# Interface mutations in a nanobody directed at a PemK/MazF family toxin

The nanobody covered a surface of β-strands and adjoining loops, where exposed hydrophobic side chains lay among charged ones. This surface belonged to a PemK/MazF family toxin from a type II toxin-antitoxin system of Bacillaceae.

Target sequence: MSKTGKRGEVWTVELNGKRRPVVIVSNENVIVELDHLIATVTSQHARNEFDVIIEYWKEAGLDKPSVVRCSKLNTVHFKELLFKIGKLHEHDLDRVLTTIRSYF

Starting nanobody sequence: QLQLVESGGGLVQAGGSMRLSCAASGSVTNVIMGWHRQAPGKQRELVAAIYRDETYYDDSVKGRFTISRDNTKNTVYLQMNSLKVEDTAVYYCARADSANSTEYDYWGQGTQVTVSS

This is the structural model for those sequences.
Amino acid sequence: MSKTGKRGEVWTVELNGKRRPVVIVSNENVIVELDHLIATVTSQHARNEFDVIIEYWKEAGLDKPSVVRCSKLNTVHFKELLFKIGKLHEHDLDRVLTTIRSYF
Amino acid sequence: QLQLVESGGGLVQAGGSMRLSCAASGSVTNVIMGWHRQAPGKQRELVAAIYRDETYYDDSVKGRFTISRDNTKNTVYLQMNSLKVEDTAVYYCARADSANSTEYDYWGQGTQVTVSS
């Protein structure tokens, strides 16, 4: 089981004592660090323009229709990675990265 | 109502081995099953978990503990080898029905493991 996540992968992580599904959005080639930048994943409804509805959620390994909250960015240490759930389809990942960029 | 019942705990000498069992009243496939422990005066911590074909271990137990699952018996096991005094804790079995969930949905009542020097 790999402890190192890659951009676009969906993982279950330990964050602030809670288990959370996330997508890794950081570029693993920028800095030799043990941290990942992540955006949270939820099965709740999209609430604003910075929530991206995952079109190919089943293919990404999720068990429910899900949303990436692109304004909910956080860092996780590689030790907080629990299980790889899957990987976002390129279409969904492109929309997530574009939305994150537009947040700034 | 899904129930989780732990068994197999007890007193063991340091360096010894022990196997914990968690019998579920329903299927344990395609869900997250985990073992947590809580030592006196400490917060409950995740020790090991299993999801599909993947396992997770806390660094403190890696190489000494093995989580496994028997889907025909709806049972999850924790094999604990090379036990240390610091492994002394109440061990809890837990289940999360969804990888999207932020919490475990079901907990057992716990089984005491005491490691003596």

Residues were numbered sequentially along each chain, not by an antibody scheme. In the starting model, the binder's CDR2 lay against target L82 and F83, while its CDR3 reached target R19, R20, L62, D63, S66 and I85. All structures and outcomes were computed, and none was measured in a laboratory. Each mutant was compared with its parent, the best design at that point.

## E54→Q

E54→Q appeared beneficial to predicted binding. In CDR2, the glutamate had rested against target F83. Glutamine kept that contact and added a hydrogen bond to the backbone of target K84, while binder T102 gained packing on target R19. An amide can donate a hydrogen bond where a carboxylate cannot, which may explain why it suited this strand. The mutant became the parent.

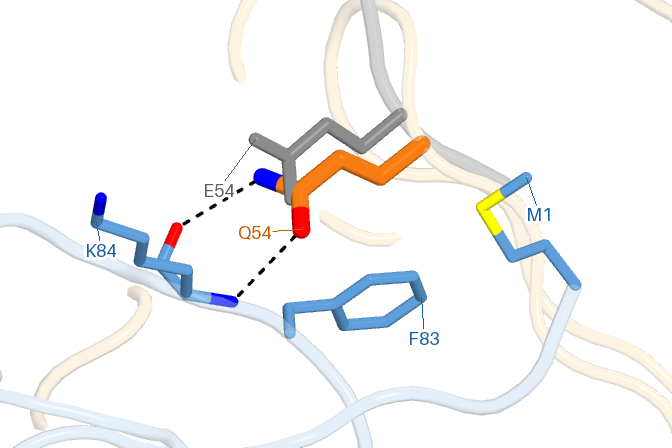
E54→Q, with the old side chain in gray, the new one in orange, and target M1, F83 and K84 in blue. Here and below, any dashes link polar atoms that lie close in one sampled model; the description keeps to bonds found in a majority of the models.

## A99→T

The A99→T mutant was predicted to bind about as strongly as the parent. This CDR3 residue stayed against target I85, but its backbone hydrogen bond moved from target T12 to D63. Binder N100 gained a bond to the D63 backbone and left target L62, and binder E103 formed a salt bridge with target K18. These exchanges brought no net benefit, and A99 was retained.

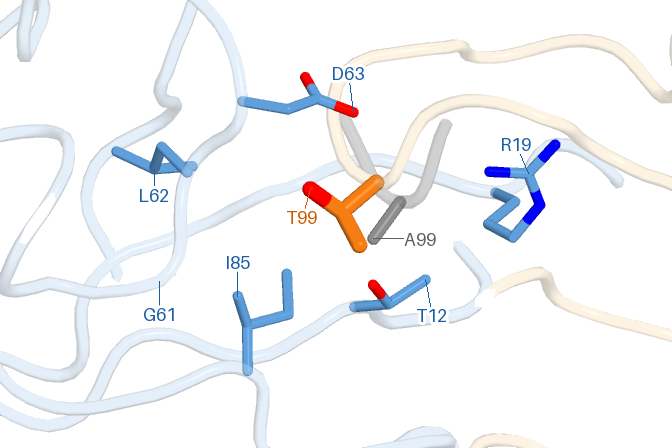
A99→T among target T12, L62, D63 and I85.

## Y56→F

Y56→F left predicted affinity essentially unchanged. Either ring at this CDR2 position lay against target L82 and F83, suggesting that the tyrosine hydroxyl added little to a hydrophobic contact. The parent was kept.

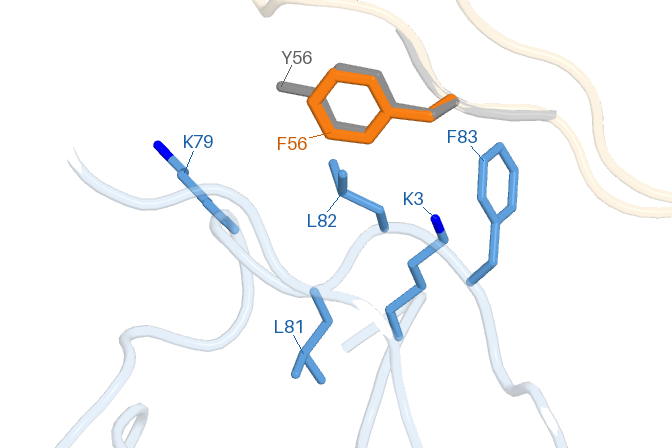
Y56→F beside target K79, L82 and F83.

## N100→F

When N100→F was introduced into CDR3, predicted affinity held. Asparagine had touched target L62 and hydrogen-bonded to S66. Phenylalanine gave up that bond and spread across target P21, V41, T42, S43, L62 and K64. Meanwhile, binder A99 lost its bond to target T12, and binder T102 came away from target R19 and R20. The wider packing may have only offset these losses, and the mutation was not adopted.

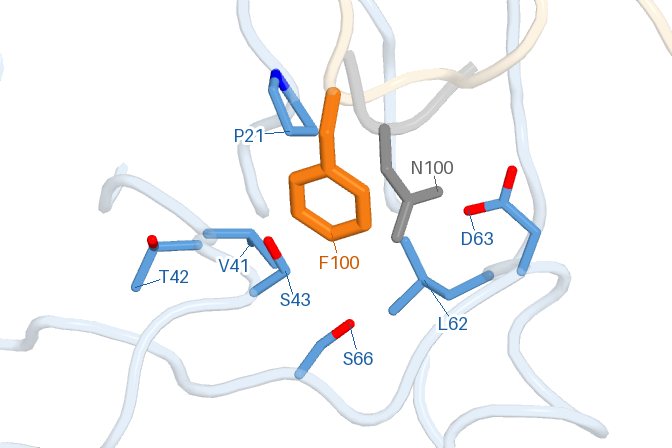
N100→F with target P21, V41, T42, S43, L62 and S66.

## Y51→S

The predicted result of Y51→S was weaker binding. Serine at this CDR2 position still touched target F83, but it offers far less surface than an aromatic ring, a plausible source of the decline. In CDR3, T102 traded its packing on target R19 and R20 for a backbone hydrogen bond with R19, and binder A99 lost its bond to target T12. Y51 was retained.

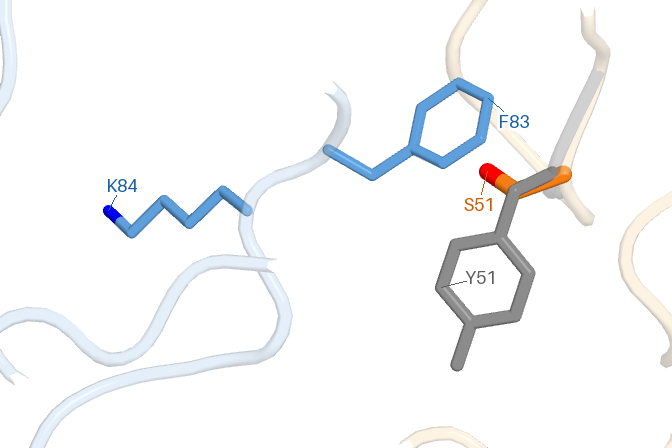
Y51→S next to target F83 and K84.

## Q54→Y

Q54→Y appeared severely detrimental to predicted binding. Glutamine had contacted target F83 and bonded to the K84 backbone, whereas the tyrosine mutant could not be placed reliably on the target. A bulky ring may have been unable to fit where the amide bonded, but no dependable contacts were available to check this. Q54 stayed.

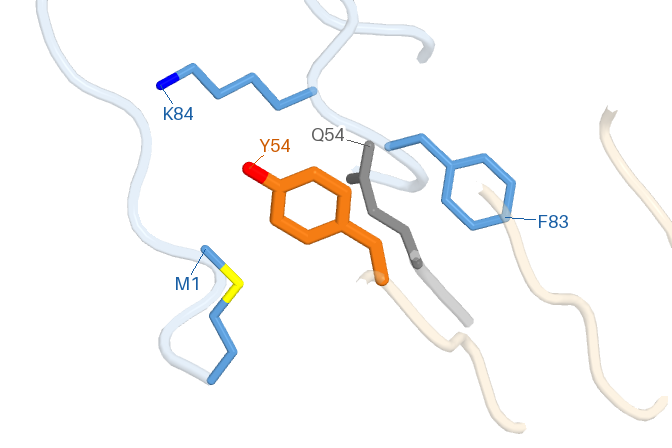
Q54→Y with target M1, F83 and K84.

## A96→Y

The A96→Y mutant was predicted to bind more weakly than the parent. Both residues at this CDR3 position only grazed target R19, but with tyrosine the binder shifted on the target. Binder I32 moved from target R19 to T12, framework D59 lost its salt bridge to target K79, and binder A99 lost its bond to T12. The added bulk seemed to displace the binder without supplying useful contact of its own, and the mutation was dropped.

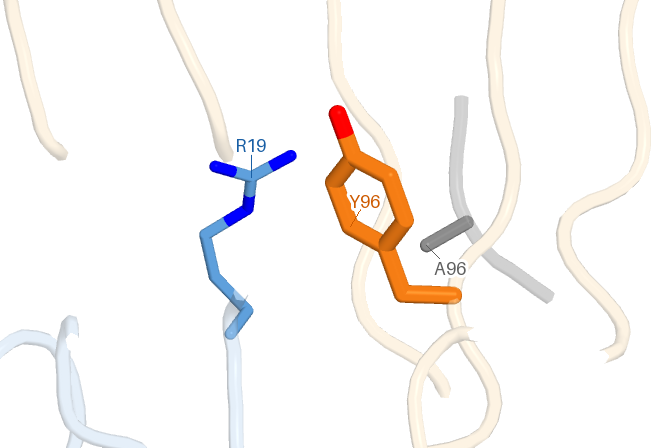
A96→Y near target R19.

## N100→K

N100→K lowered predicted affinity. Lysine remained against target L62 but lost the hydrogen bond to S66, and binder I32 in CDR1 lost contact with target R19. Unlike phenylalanine, lysine brought no wider packing in return, which may account for their different outcomes. N100 was kept.

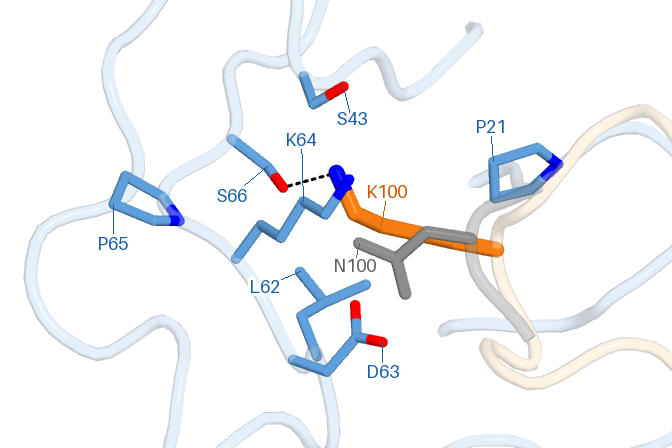
N100→K among target L62, D63, K64 and S66.

## Y56→V

With Y56→V in the binder, computed affinity held. Valine still reached target L82 and F83, so an aromatic ring seemed unnecessary here. The salt bridge between binder D59 and target K79 disappeared at no evident cost, suggesting that it was dispensable. The parent was unchanged.

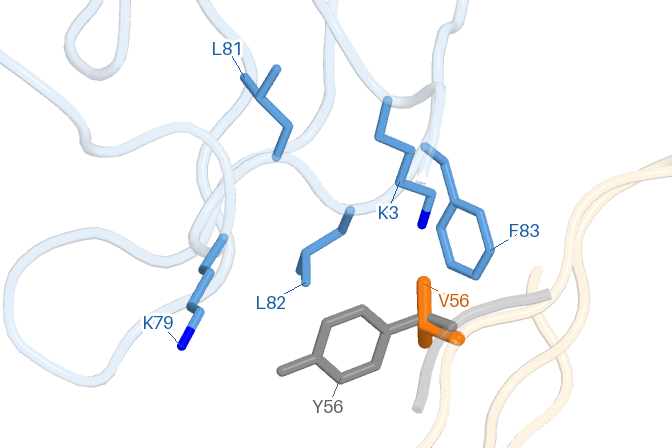
Y56→V beside target K79, L82 and F83.

## I50→L

The expected result of I50→L was no appreciable change in binding. Both isomers made only marginal contact with target F83, consistent with a CDR2 position that contributed little directly to the interface. I50 was retained.

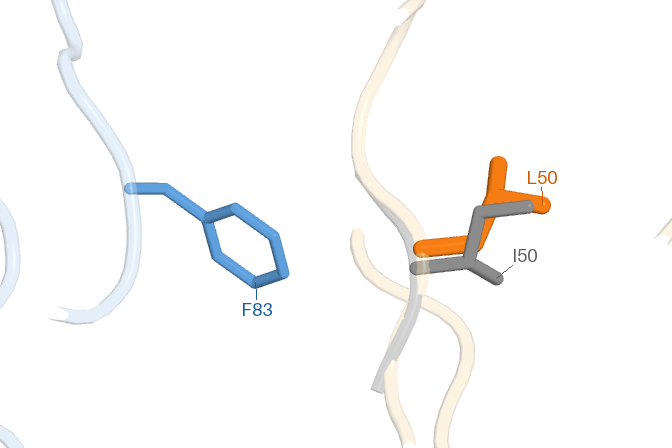
I50→L near target F83.

## A99→V

A99→V appeared strongly beneficial to predicted binding. Alanine had packed against target I85, whereas valine reached both L62 and I85, and its backbone hydrogen bond moved from target T12 to D63. Binder S98 gained packing on D63 and binder N100 bonded to the D63 backbone, although binder I32 lost a contact with target F83.

Threonine, of nearly the same shape, had produced the same bonds to D63 without benefit. The gain therefore probably came from the side chain, with a methyl group in place of the hydroxyl allowing hydrophobic contact with the target loop at L62. This mutant, which also carried Q54, became the parent.

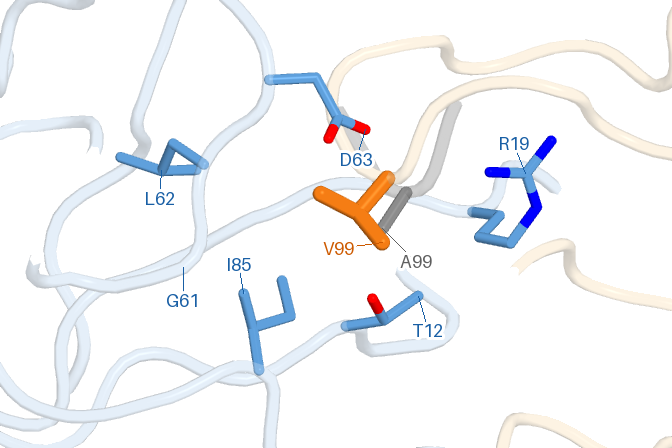
A99→V among target T12, L62, D63 and I85.

## A96→Y

Evaluated again on the new parent, A96→Y gave weaker predicted binding. This time tyrosine made fuller contact with target R19 than alanine had, and binder I32 regained target F83, but binder E103 lost its backbone hydrogen bond to R19. In both backgrounds, the large ring apparently disturbed how neighboring binder residues met this arginine. A96 was kept.

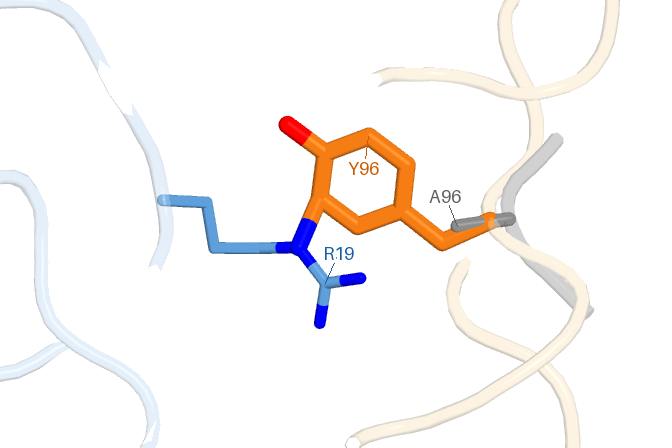
A96→Y alongside target R19.

## S98→Q

S98→Q kept modelled affinity about the same. Serine in CDR3 had both touched and hydrogen-bonded to target D63. Glutamine lost the bond but lay against D63 and K64, so either the bond mattered little or the added packing replaced it. The mutation was not carried forward.

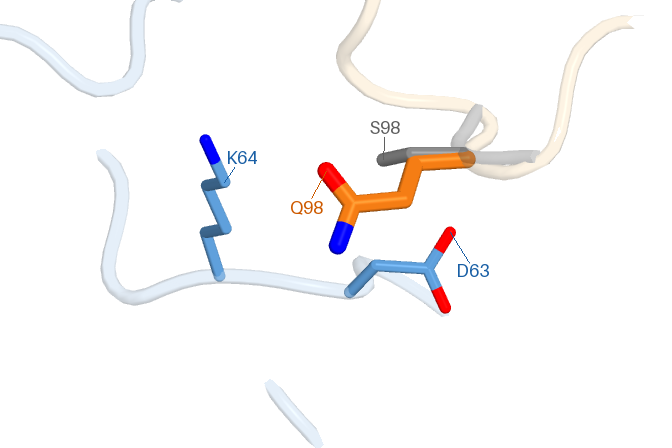
S98→Q beside target D63 and K64.

## Y51→V

When Y51→V was introduced, predicted affinity fell. Valine still touched target F83, and binder R52 gained a salt bridge to target D63 and hydrogen bonds to the backbones of G61 and I85. However, packing was lost between binder I32 and target R19, and between binder D59 and target K79. Together with the serine mutant, this suggested that a smaller side chain, polar or not, could not replace the ring, even with new polar contacts nearby. Y51 stayed.

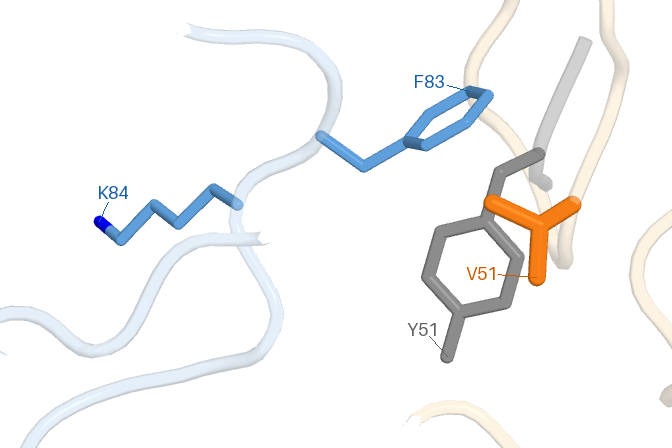
Y51→V next to target F83 and K84.

## V99→K

The computed result of V99→K was little or no change in binding. Lysine preserved the contact with target I85 and the backbone bond to D63, and it exchanged packing on L62 for a salt bridge with D63. Binder I32 regained target F83, while binder S98 lost its packing on D63. The charge pair may have compensated for the lost hydrophobic contact, giving the side chain another way to hold the same target loop. V99 was retained.

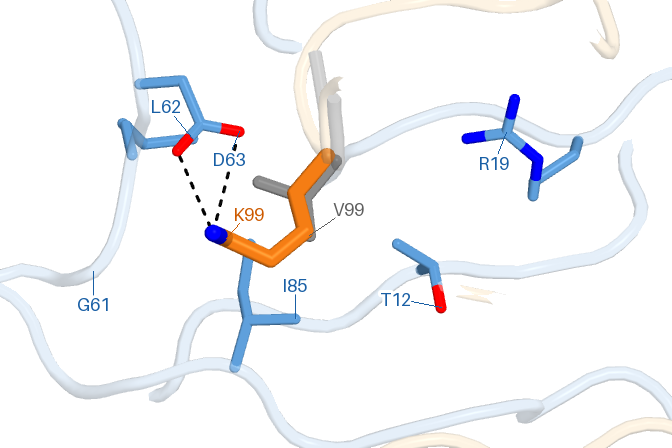
V99→K among target L62, D63 and I85.

## S98→N

S98→N appeared inconsequential for predicted binding. Asparagine rested against target D63 without the hydrogen bond that serine had made. Since it added no other contact, that bond probably contributed little. The parent was kept.

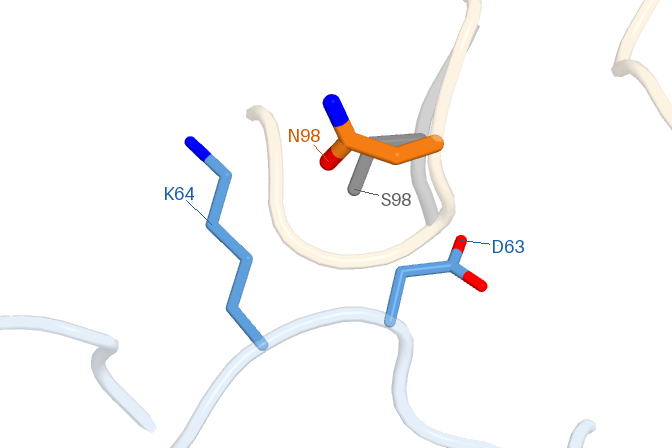
S98→N beside target D63 and K64.

## The resulting design and the target's preferences

The best design overall carried E54→Q + A99→V. It was predicted to bind far better than the starting nanobody, and its interface was modelled with moderate confidence.

Final nanobody sequence: QLQLVESGGGLVQAGGSMRLSCAASGSVTNVIMGWHRQAPGKQRELVAAIYRDQTYYDDSVKGRFTISRDNTKNTVYLQMNSLKVEDTAVYYCARADSVNSTEYDYWGQGTQVTVSS

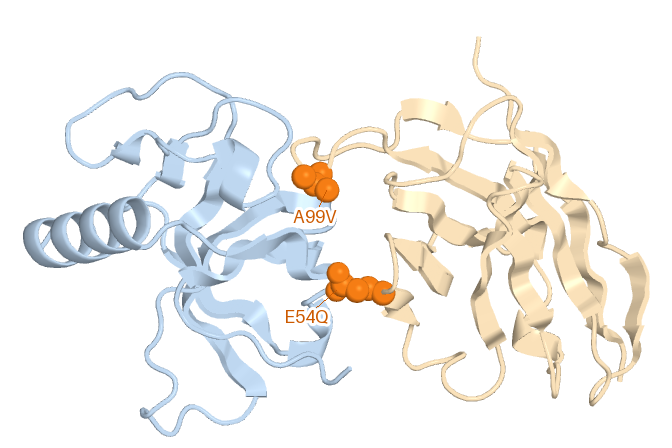
The whole final complex, with the target in pale blue, the binder in pale orange, and the side chains of Q54 and V99 as orange spheres.

The predictions favored a binder that covered target L82, F83 and K84 with CDR2. There, position 51 did best with an aromatic ring against F83, and position 54 with an amide able to bond to the K84 backbone. Position 56 accepted tyrosine, phenylalanine or valine, suggesting that nonpolar packing sufficed.

In CDR3, they favored a side chain at 99 that touched target I85 and also engaged the neighboring loop, as valine did at L62 and lysine at D63. Position 100 accepted asparagine bonded to target S66 or a broadly packed phenylalanine, and position 98 tolerated serine, asparagine or glutamine. The backbones of binder S101 and E103 held target R19, beside which a small residue at 96 was preferred. The changes to avoid, by these predictions, were serine or valine at 51, lysine at 100, tyrosine at 96 and, above all, tyrosine at 54.